# Reshaping a nanobody against a CHAP domain

The nanobody covers a patch of loops and helix on a CHAP domain-containing protein from a Flavobacteriales bacterium. This surface combines an acidic loop, exposed hydrophobic side chains and several positive charges.

Target sequence: MAWSATDAVKHAEDNAFATSQKKCAGYVKKALVAGGLAAIDCVHARSCGGGLEAQGFTMVMDQNTDTGTYEKGDVVVIESFADPDGEGKLKGSASGHMAIWNGSIWISDFKQSKDVYPGAGYRMAKPAYKVYRNSGK

Starting nanobody: EVQLVESGGGVVQPGGSLRLSCAASGSIFSSYHMAWYRQAPGKQRELVALITRRGRIHSADSVKGRFTISRVNAKDTVYLQMNSLRPEDTALYYCYMLRVVGDDDEDYWGQGTLVTVSS

Structure prediction before any mutation:
Amino acid sequence: MAWSATDAVKHAEDNAFATSQKKCAGYVKKALVAGGLAAIDCVHARSCGGGLEAQGFTMVMDQNTDTGTYEKGDVVVIESFADPDGEGKLKGSASGHMAIWNGSIWISDFKQSKDVYPGAGYRMAKPAYKVYRNSGK
Amino acid sequence: EVQLVESGGGVVQPGGSLRLSCAASGSIFSSYHMAWYRQAPGKQRELVALITRRGRIHSADSVKGRFTISRVNAKDTVYLQMNSLRPEDTALYYCYMLRVVGDDDEDYWGQGTLVTVSS
């Protein structure tokens, strides 16, 4: 089955929760399978870039080159980072983050309403990220 | 309307000092975490230092011992004291503030103030 960004995004939209379930990589991986791809082999979101590339994605932007203009089915992979406040009130992430672009918002295990960063800790720390795209092959 | 206005940037020789200020308006300043970021041409905007609403401080390793963030809530102002400046500190410096609101957050950026460290 050929890649369908529309099917992947529909799956992500149908399964997203109101708030994070701390399973962003698992939810995005299921969306990619719904879009016709083989399951990618990675445990933590931060390590999924190679699996995306094996499934026909290429990196099209990073945090330095990001224009804010994405295509439906784009996937972001965000690096791990320590608690930016050193005390856990602004939380870091050991696993990093992963989300898929539906044409309007980023979706992981929940719908992200603001930007590529899923929460306050991310927005304070601004860890590095890469945006991957699969152009149909 | 929330605004952040930075000041204090300029040209300084290596080893010199500058003090940056960021005045906030249109908000309850004491409810926000404050930070300074910097961006050199062609580089990502990076966190320099933050100070939480309760006064806890974190600084990037590259500036520890040289830069000190502070805040005066009565003046709605955050400061960055920059000592022992190096050419690699040359960047546009941005004030940033963020507060958590329920399951969401509000954040705001200043326009930036340029710091140039030249030999």

Numbering runs sequentially along each chain, not by an antibody scheme. Initially, the binder's CDR1 meets target Leu90 and Met124, CDR2 faces the target loop around Asp85, and CDR3 reaches target Lys114, Ala120 and Arg123.

All structures and outcomes here are computed predictions about the interface, not measurements. Each variant is compared with the parent sequence, the best design up to that point.

## H33F and D107N

What happens when CDR1 gains a phenylalanine and CDR3 loses an acid? The variant is a better predicted binder and becomes the parent sequence. Binder His33 lies against target Leu90 and Met124, whereas Phe33 meets Asp85 and Leu90. Binder residue 107 remains peripheral, now grazing target Lys114 as well as Arg123. Neither swap can be credited alone.

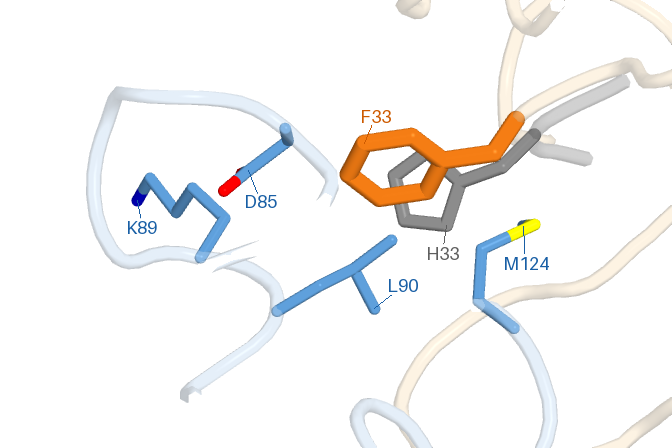
H33F, with the old side chain gray, the new one orange, and target Asp85, Lys89, Leu90 and Met124 blue. Dashes in these pictures mark polar contacts in a single prediction; the text follows the consensus of the predictions, so the two can differ.

## F33V

How does valine fare in place of that ring? It gives a far poorer predicted binder, so Phe33 stays. No reliable complex emerges; valine is probably too short to reach across target Asp85 and Leu90.

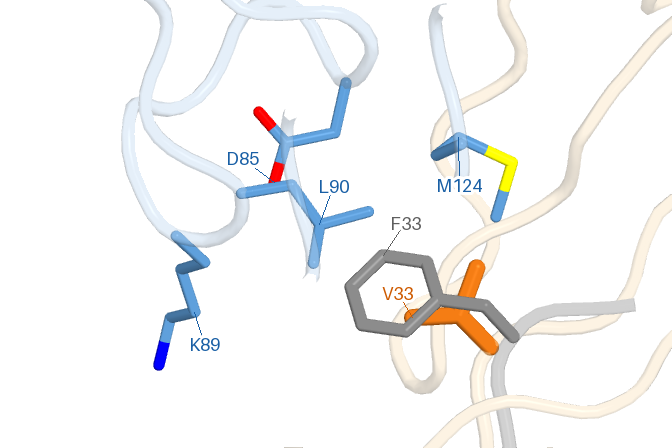
F33V beside target Asp85, Leu90 and Met124.

## L98M

What does methionine do at CDR3 position 98? It makes a better predicted binder and is carried forward. Binder Leu98 rests on target Ala120, while Met98 also reaches Leu90 and Met124. The longer, flexible chain seems to fit this hydrophobic patch more fully.

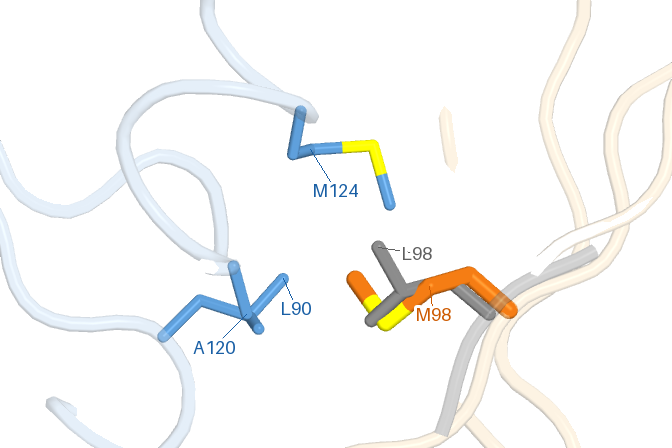
L98M among target Leu90, Ala120 and Met124.

## V100D

Does an acid suit CDR3 position 100? This is a much poorer predicted binder, with no dependable pose, and Val100 remains. The valine only brushes target Lys89, Leu90 and Ala120, but a charge beside hydrophobic groups may be costly to strip of water.

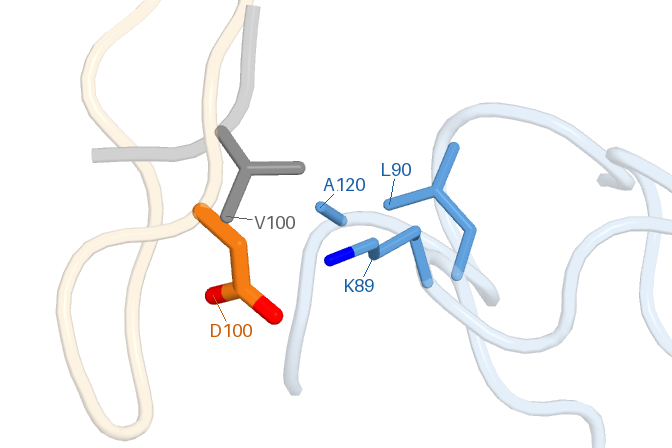
V100D near target Lys89, Leu90 and Ala120.

## D105E

What if the acid at CDR3 position 105 grows by one carbon? The result is a poorer predicted binder and is set aside. Binder Asp105 forms salt bridges with target Lys114 and Arg123, makes a backbone hydrogen bond to Lys114, and touches Ala120. Glutamate keeps Arg123 and Ala120 but loses Lys114, as does neighboring binder Asp104, suggesting that length matters here.

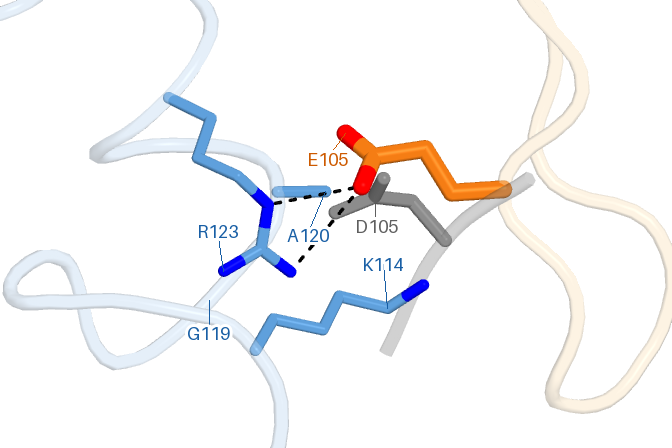
D105E with target Lys114, Ala120 and Arg123.

## F33R and D105N

How do arginine in CDR1 and asparagine in CDR3 fare together? They yield a far poorer predicted binder, and neither is kept. The swaps remove the ring against target Leu90 and the charge paired with target Lys114 and Arg123. Without a trustworthy structure, contacts cannot apportion the loss.

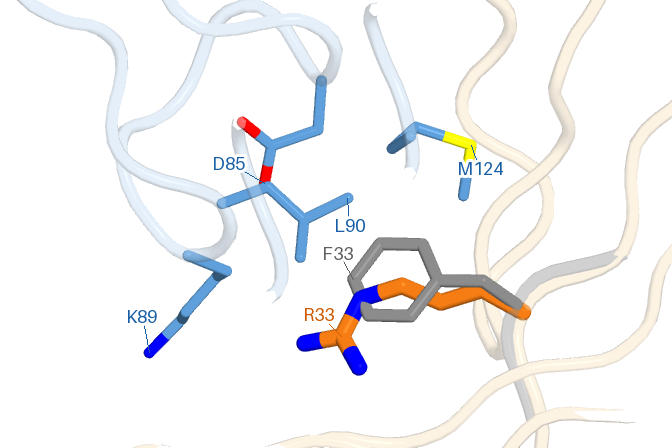
F33R laid onto the parent's pose, near target Asp85, Leu90 and Met124.

## D105L

Can leucine stand in for binder Asp105? The variant is a far poorer predicted binder, cannot be placed reliably, and is dropped. Leucine branches like aspartate, but presumably leaves target Lys114 and Arg123 short of a polar partner.

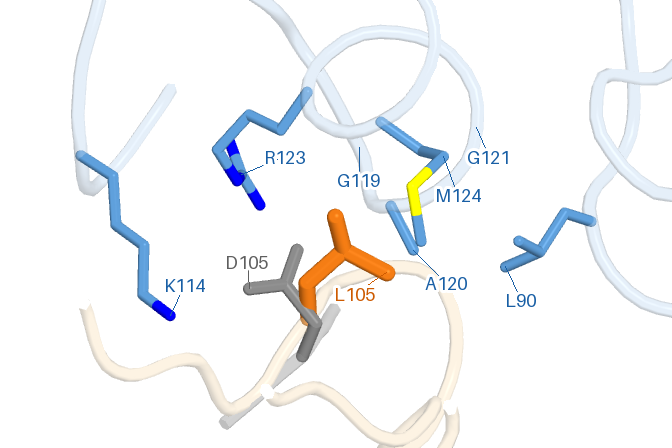
D105L laid onto the parent's pose, near target Lys114, Ala120 and Arg123.

## F33Y and D105N

What about tyrosine at 33 with asparagine at 105? This is about as good a predicted binder as the parent sequence, which stays. Binder Tyr33 adds a hydrogen bond to target Asp85 and contact with Met124. Binder Asn105 keeps the backbone bond to target Lys114 but trades the salt bridges for a hydrogen bond to Arg123. A gain and a loss may cancel.

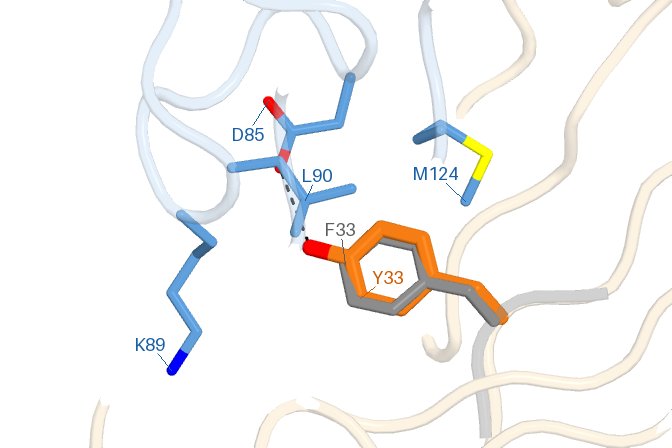
F33Y facing target Asp85, Leu90 and Met124.

## H58R and N107W

What comes of larger side chains in CDR2 and CDR3? The pair makes a poorer predicted binder and is discarded. Binder Arg58 still touches target Asp85, but lacks histidine's hydrogen bond to that backbone and its contact with Gly86. Binder Trp107 settles against target Lys114 and Arg123, while binder Asp104 loses contacts with them. Either swap could be responsible.

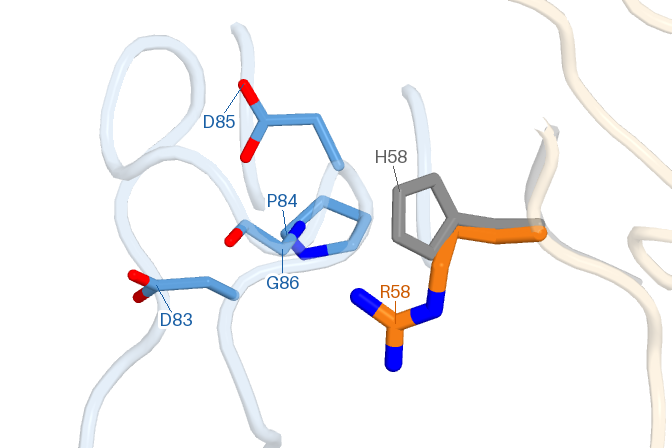
H58R along target Pro84, Asp85 and Gly86.

## R56H

How does histidine compare with arginine at CDR2 position 56? It gives a poorer predicted binder, so Arg56 stays. Both lie against target Glu87, and histidine even adds a hydrogen bond, so the contacts do not explain the result. Losing positive charge beside an acidic loop may matter.

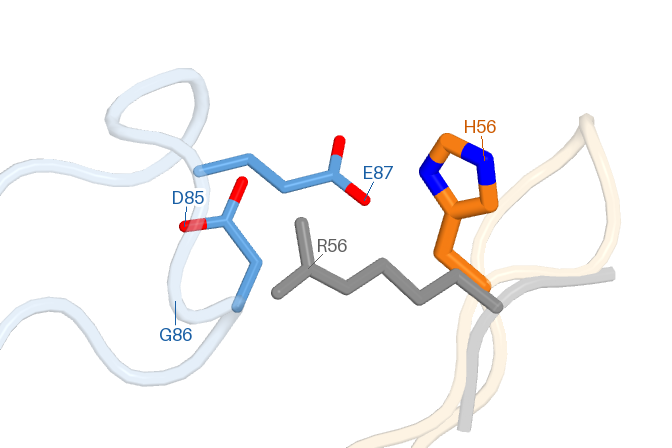
R56H beside target Asp85, Gly86 and Glu87.

## F33Y

What does tyrosine at 33 do alone? A better predicted binder results, and it becomes the parent sequence. Like phenylalanine, the ring meets target Leu90, but it also reaches Met124 and hydrogen bonds to Asp85. Tyrosine appears to suit this boundary between polar and hydrophobic surface, which implies that D105N offset its benefit earlier.

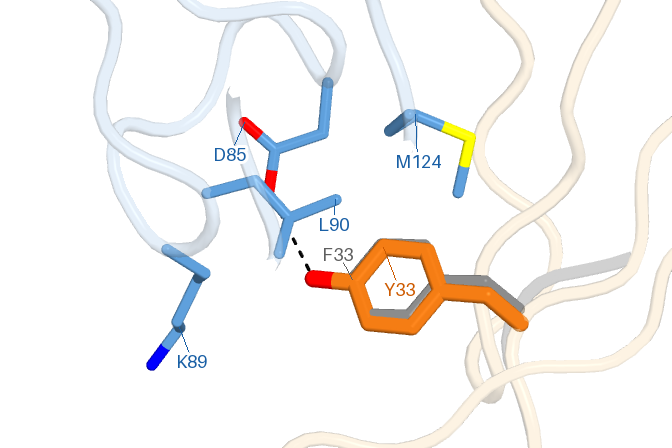
F33Y among target Asp85, Lys89, Leu90 and Met124.

## L50I

Does moving a branch matter at CDR2 position 50? Isoleucine makes a poorer predicted binder, and Leu50 is retained. Contact with target Asp85 and Met124 survives, but Pro84 is lost, and binder Tyr33 parts from target Met124. Branching nearer the backbone may disturb a close fit.

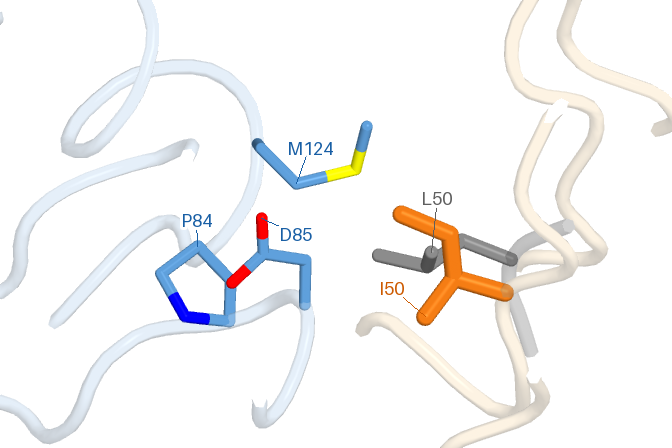
L50I against target Pro84, Asp85 and Met124.

## D105Q

How does glutamine serve at binder position 105? The variant is a far poorer predicted binder and is not kept. Gln105 touches target Ala120 and hydrogen bonds to Arg123, but the salt bridges and the backbone bond to Lys114 vanish. Binder Asp104 also loses contacts. Extra length and lost charge probably compound each other.

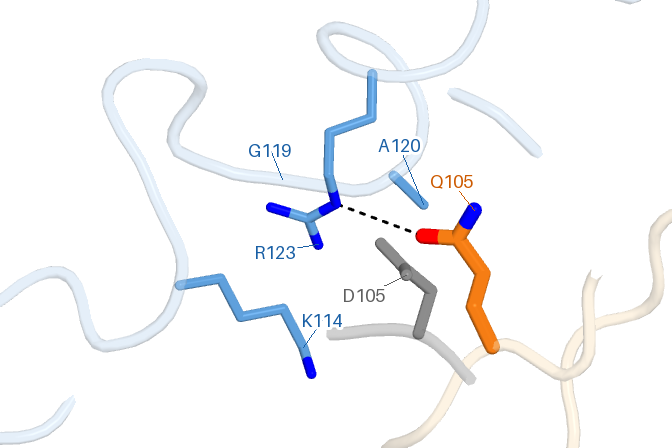
D105Q near target Lys114, Ala120 and Arg123.

## H58T and D105E

What if glutamate at 105 comes with threonine at 58? Together they make a better predicted binder, and both enter the parent sequence. Where binder His58 leans on target Pro84, Thr58 hydrogen bonds to its backbone and touches Asp85. Binder Arg56 gains hydrogen bonds to the backbone of target Asp85 and Gly86. Binder Glu105 again keeps target Arg123 and loses Lys114. Since D105E alone was unfavorable, threonine plausibly drives the gain, but it is never tested alone and the parent sequence has changed.

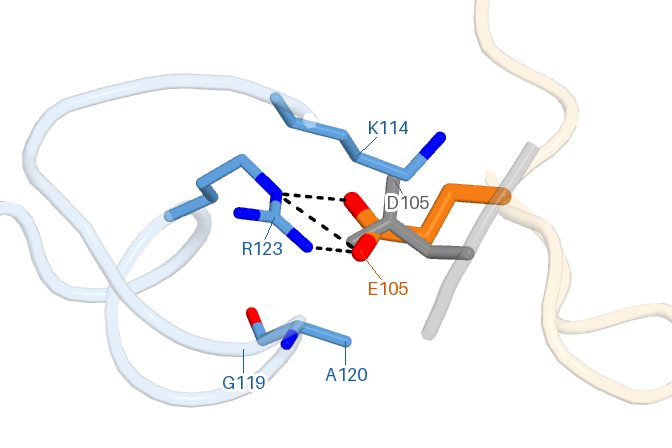
D105E beside target Lys114, Ala120 and Arg123.

## L50Y

Does a ring suit binder position 50? Tyrosine produces a far poorer predicted binder with no convincing pose, so leucine stays. The space leucine fills against target Asp85 and Met124 is probably too tight for a ring.

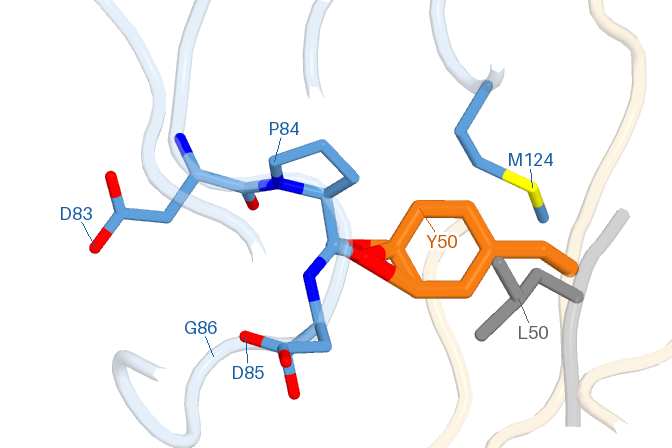
L50Y near target Pro84, Asp85 and Met124.

## Y33R and T52L

What follows from arginine at 33 with leucine at CDR2 position 52? This variant is a poorer predicted binder and is left behind. Binder Arg33 forms a salt bridge with target Asp85 and keeps Leu90, but loses Met124. Binder Leu52 rests on target Glu87, which threonine only skims. Reduced cover of target Met124 may outweigh these gains, though the swaps cannot be separated.

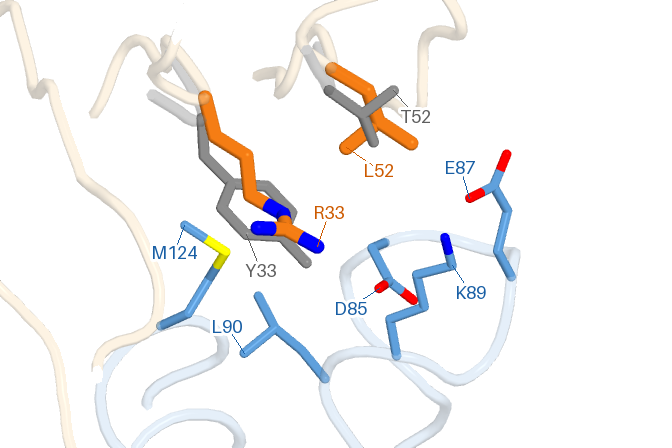
Y33R and T52L with target Asp85, Glu87, Leu90 and Met124.

## D104S

What does serine change at CDR3 position 104? It gives a comparable predicted binder, and the parent sequence stands. Binder Asp104's salt bridge to target Lys114 disappears, and serine finds no lasting partner. That bridge may matter little, or a new one between binder Arg54 and target Glu87 may compensate.

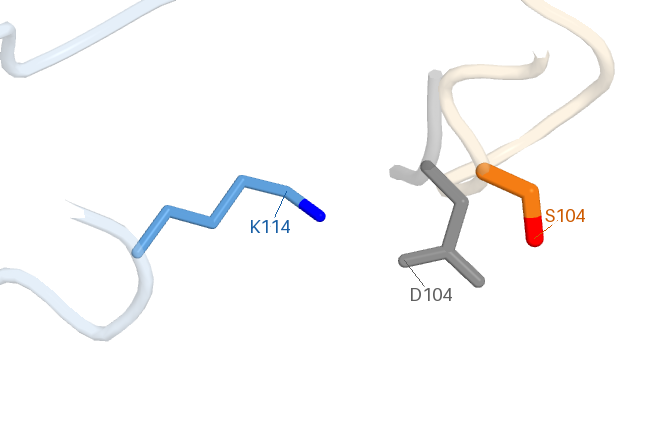
D104S beside target Lys114.

## The resulting design

The best design carries H33Y, H58T, L98M, D105E and D107N. It is a far better predicted binder than the start, with a confidently modelled interface.

Final sequence: EVQLVESGGGVVQPGGSLRLSCAASGSIFSSYYMAWYRQAPGKQRELVALITRRGRITSADSVKGRFTISRVNAKDTVYLQMNSLRPEDTALYYCYMMRVVGDDEENYWGQGTLVTVSS

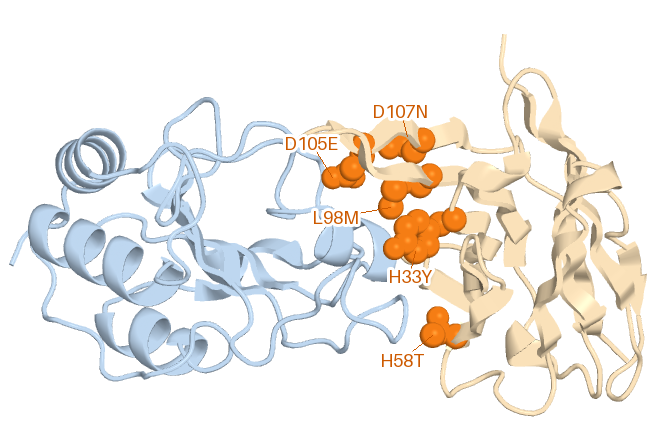
The whole final complex, with the target pale blue, the binder pale orange and side chains that differ from the start as orange spheres.

## What this target wants

The predictions favor covering target Leu90 and Met124 with well-fitted hydrophobic groups. On the binder, that means flexible methionine at 98, leucine at 50, and tyrosine at 33, which also hydrogen bonds to target Asp85. Binder framework residues Tyr37, Gln44, Leu47 and Trp109 extend the interface around target Met124 and Lys126, though no swap tests them.

Along the target's acidic loop, the predictions favor binder Arg56 and probably Thr58, both bonding to backbone. Opposite target Arg123 they favor an acid at binder position 105: aspartate in the direct comparison, with glutamate accommodated alongside Thr58. Binder position 104 tolerates serine.

The binder changes to avoid, by these predictions, are a small residue at 33, isoleucine or a bulky ring at 50, histidine at 56, an acid at 100, and loss of charge at 105.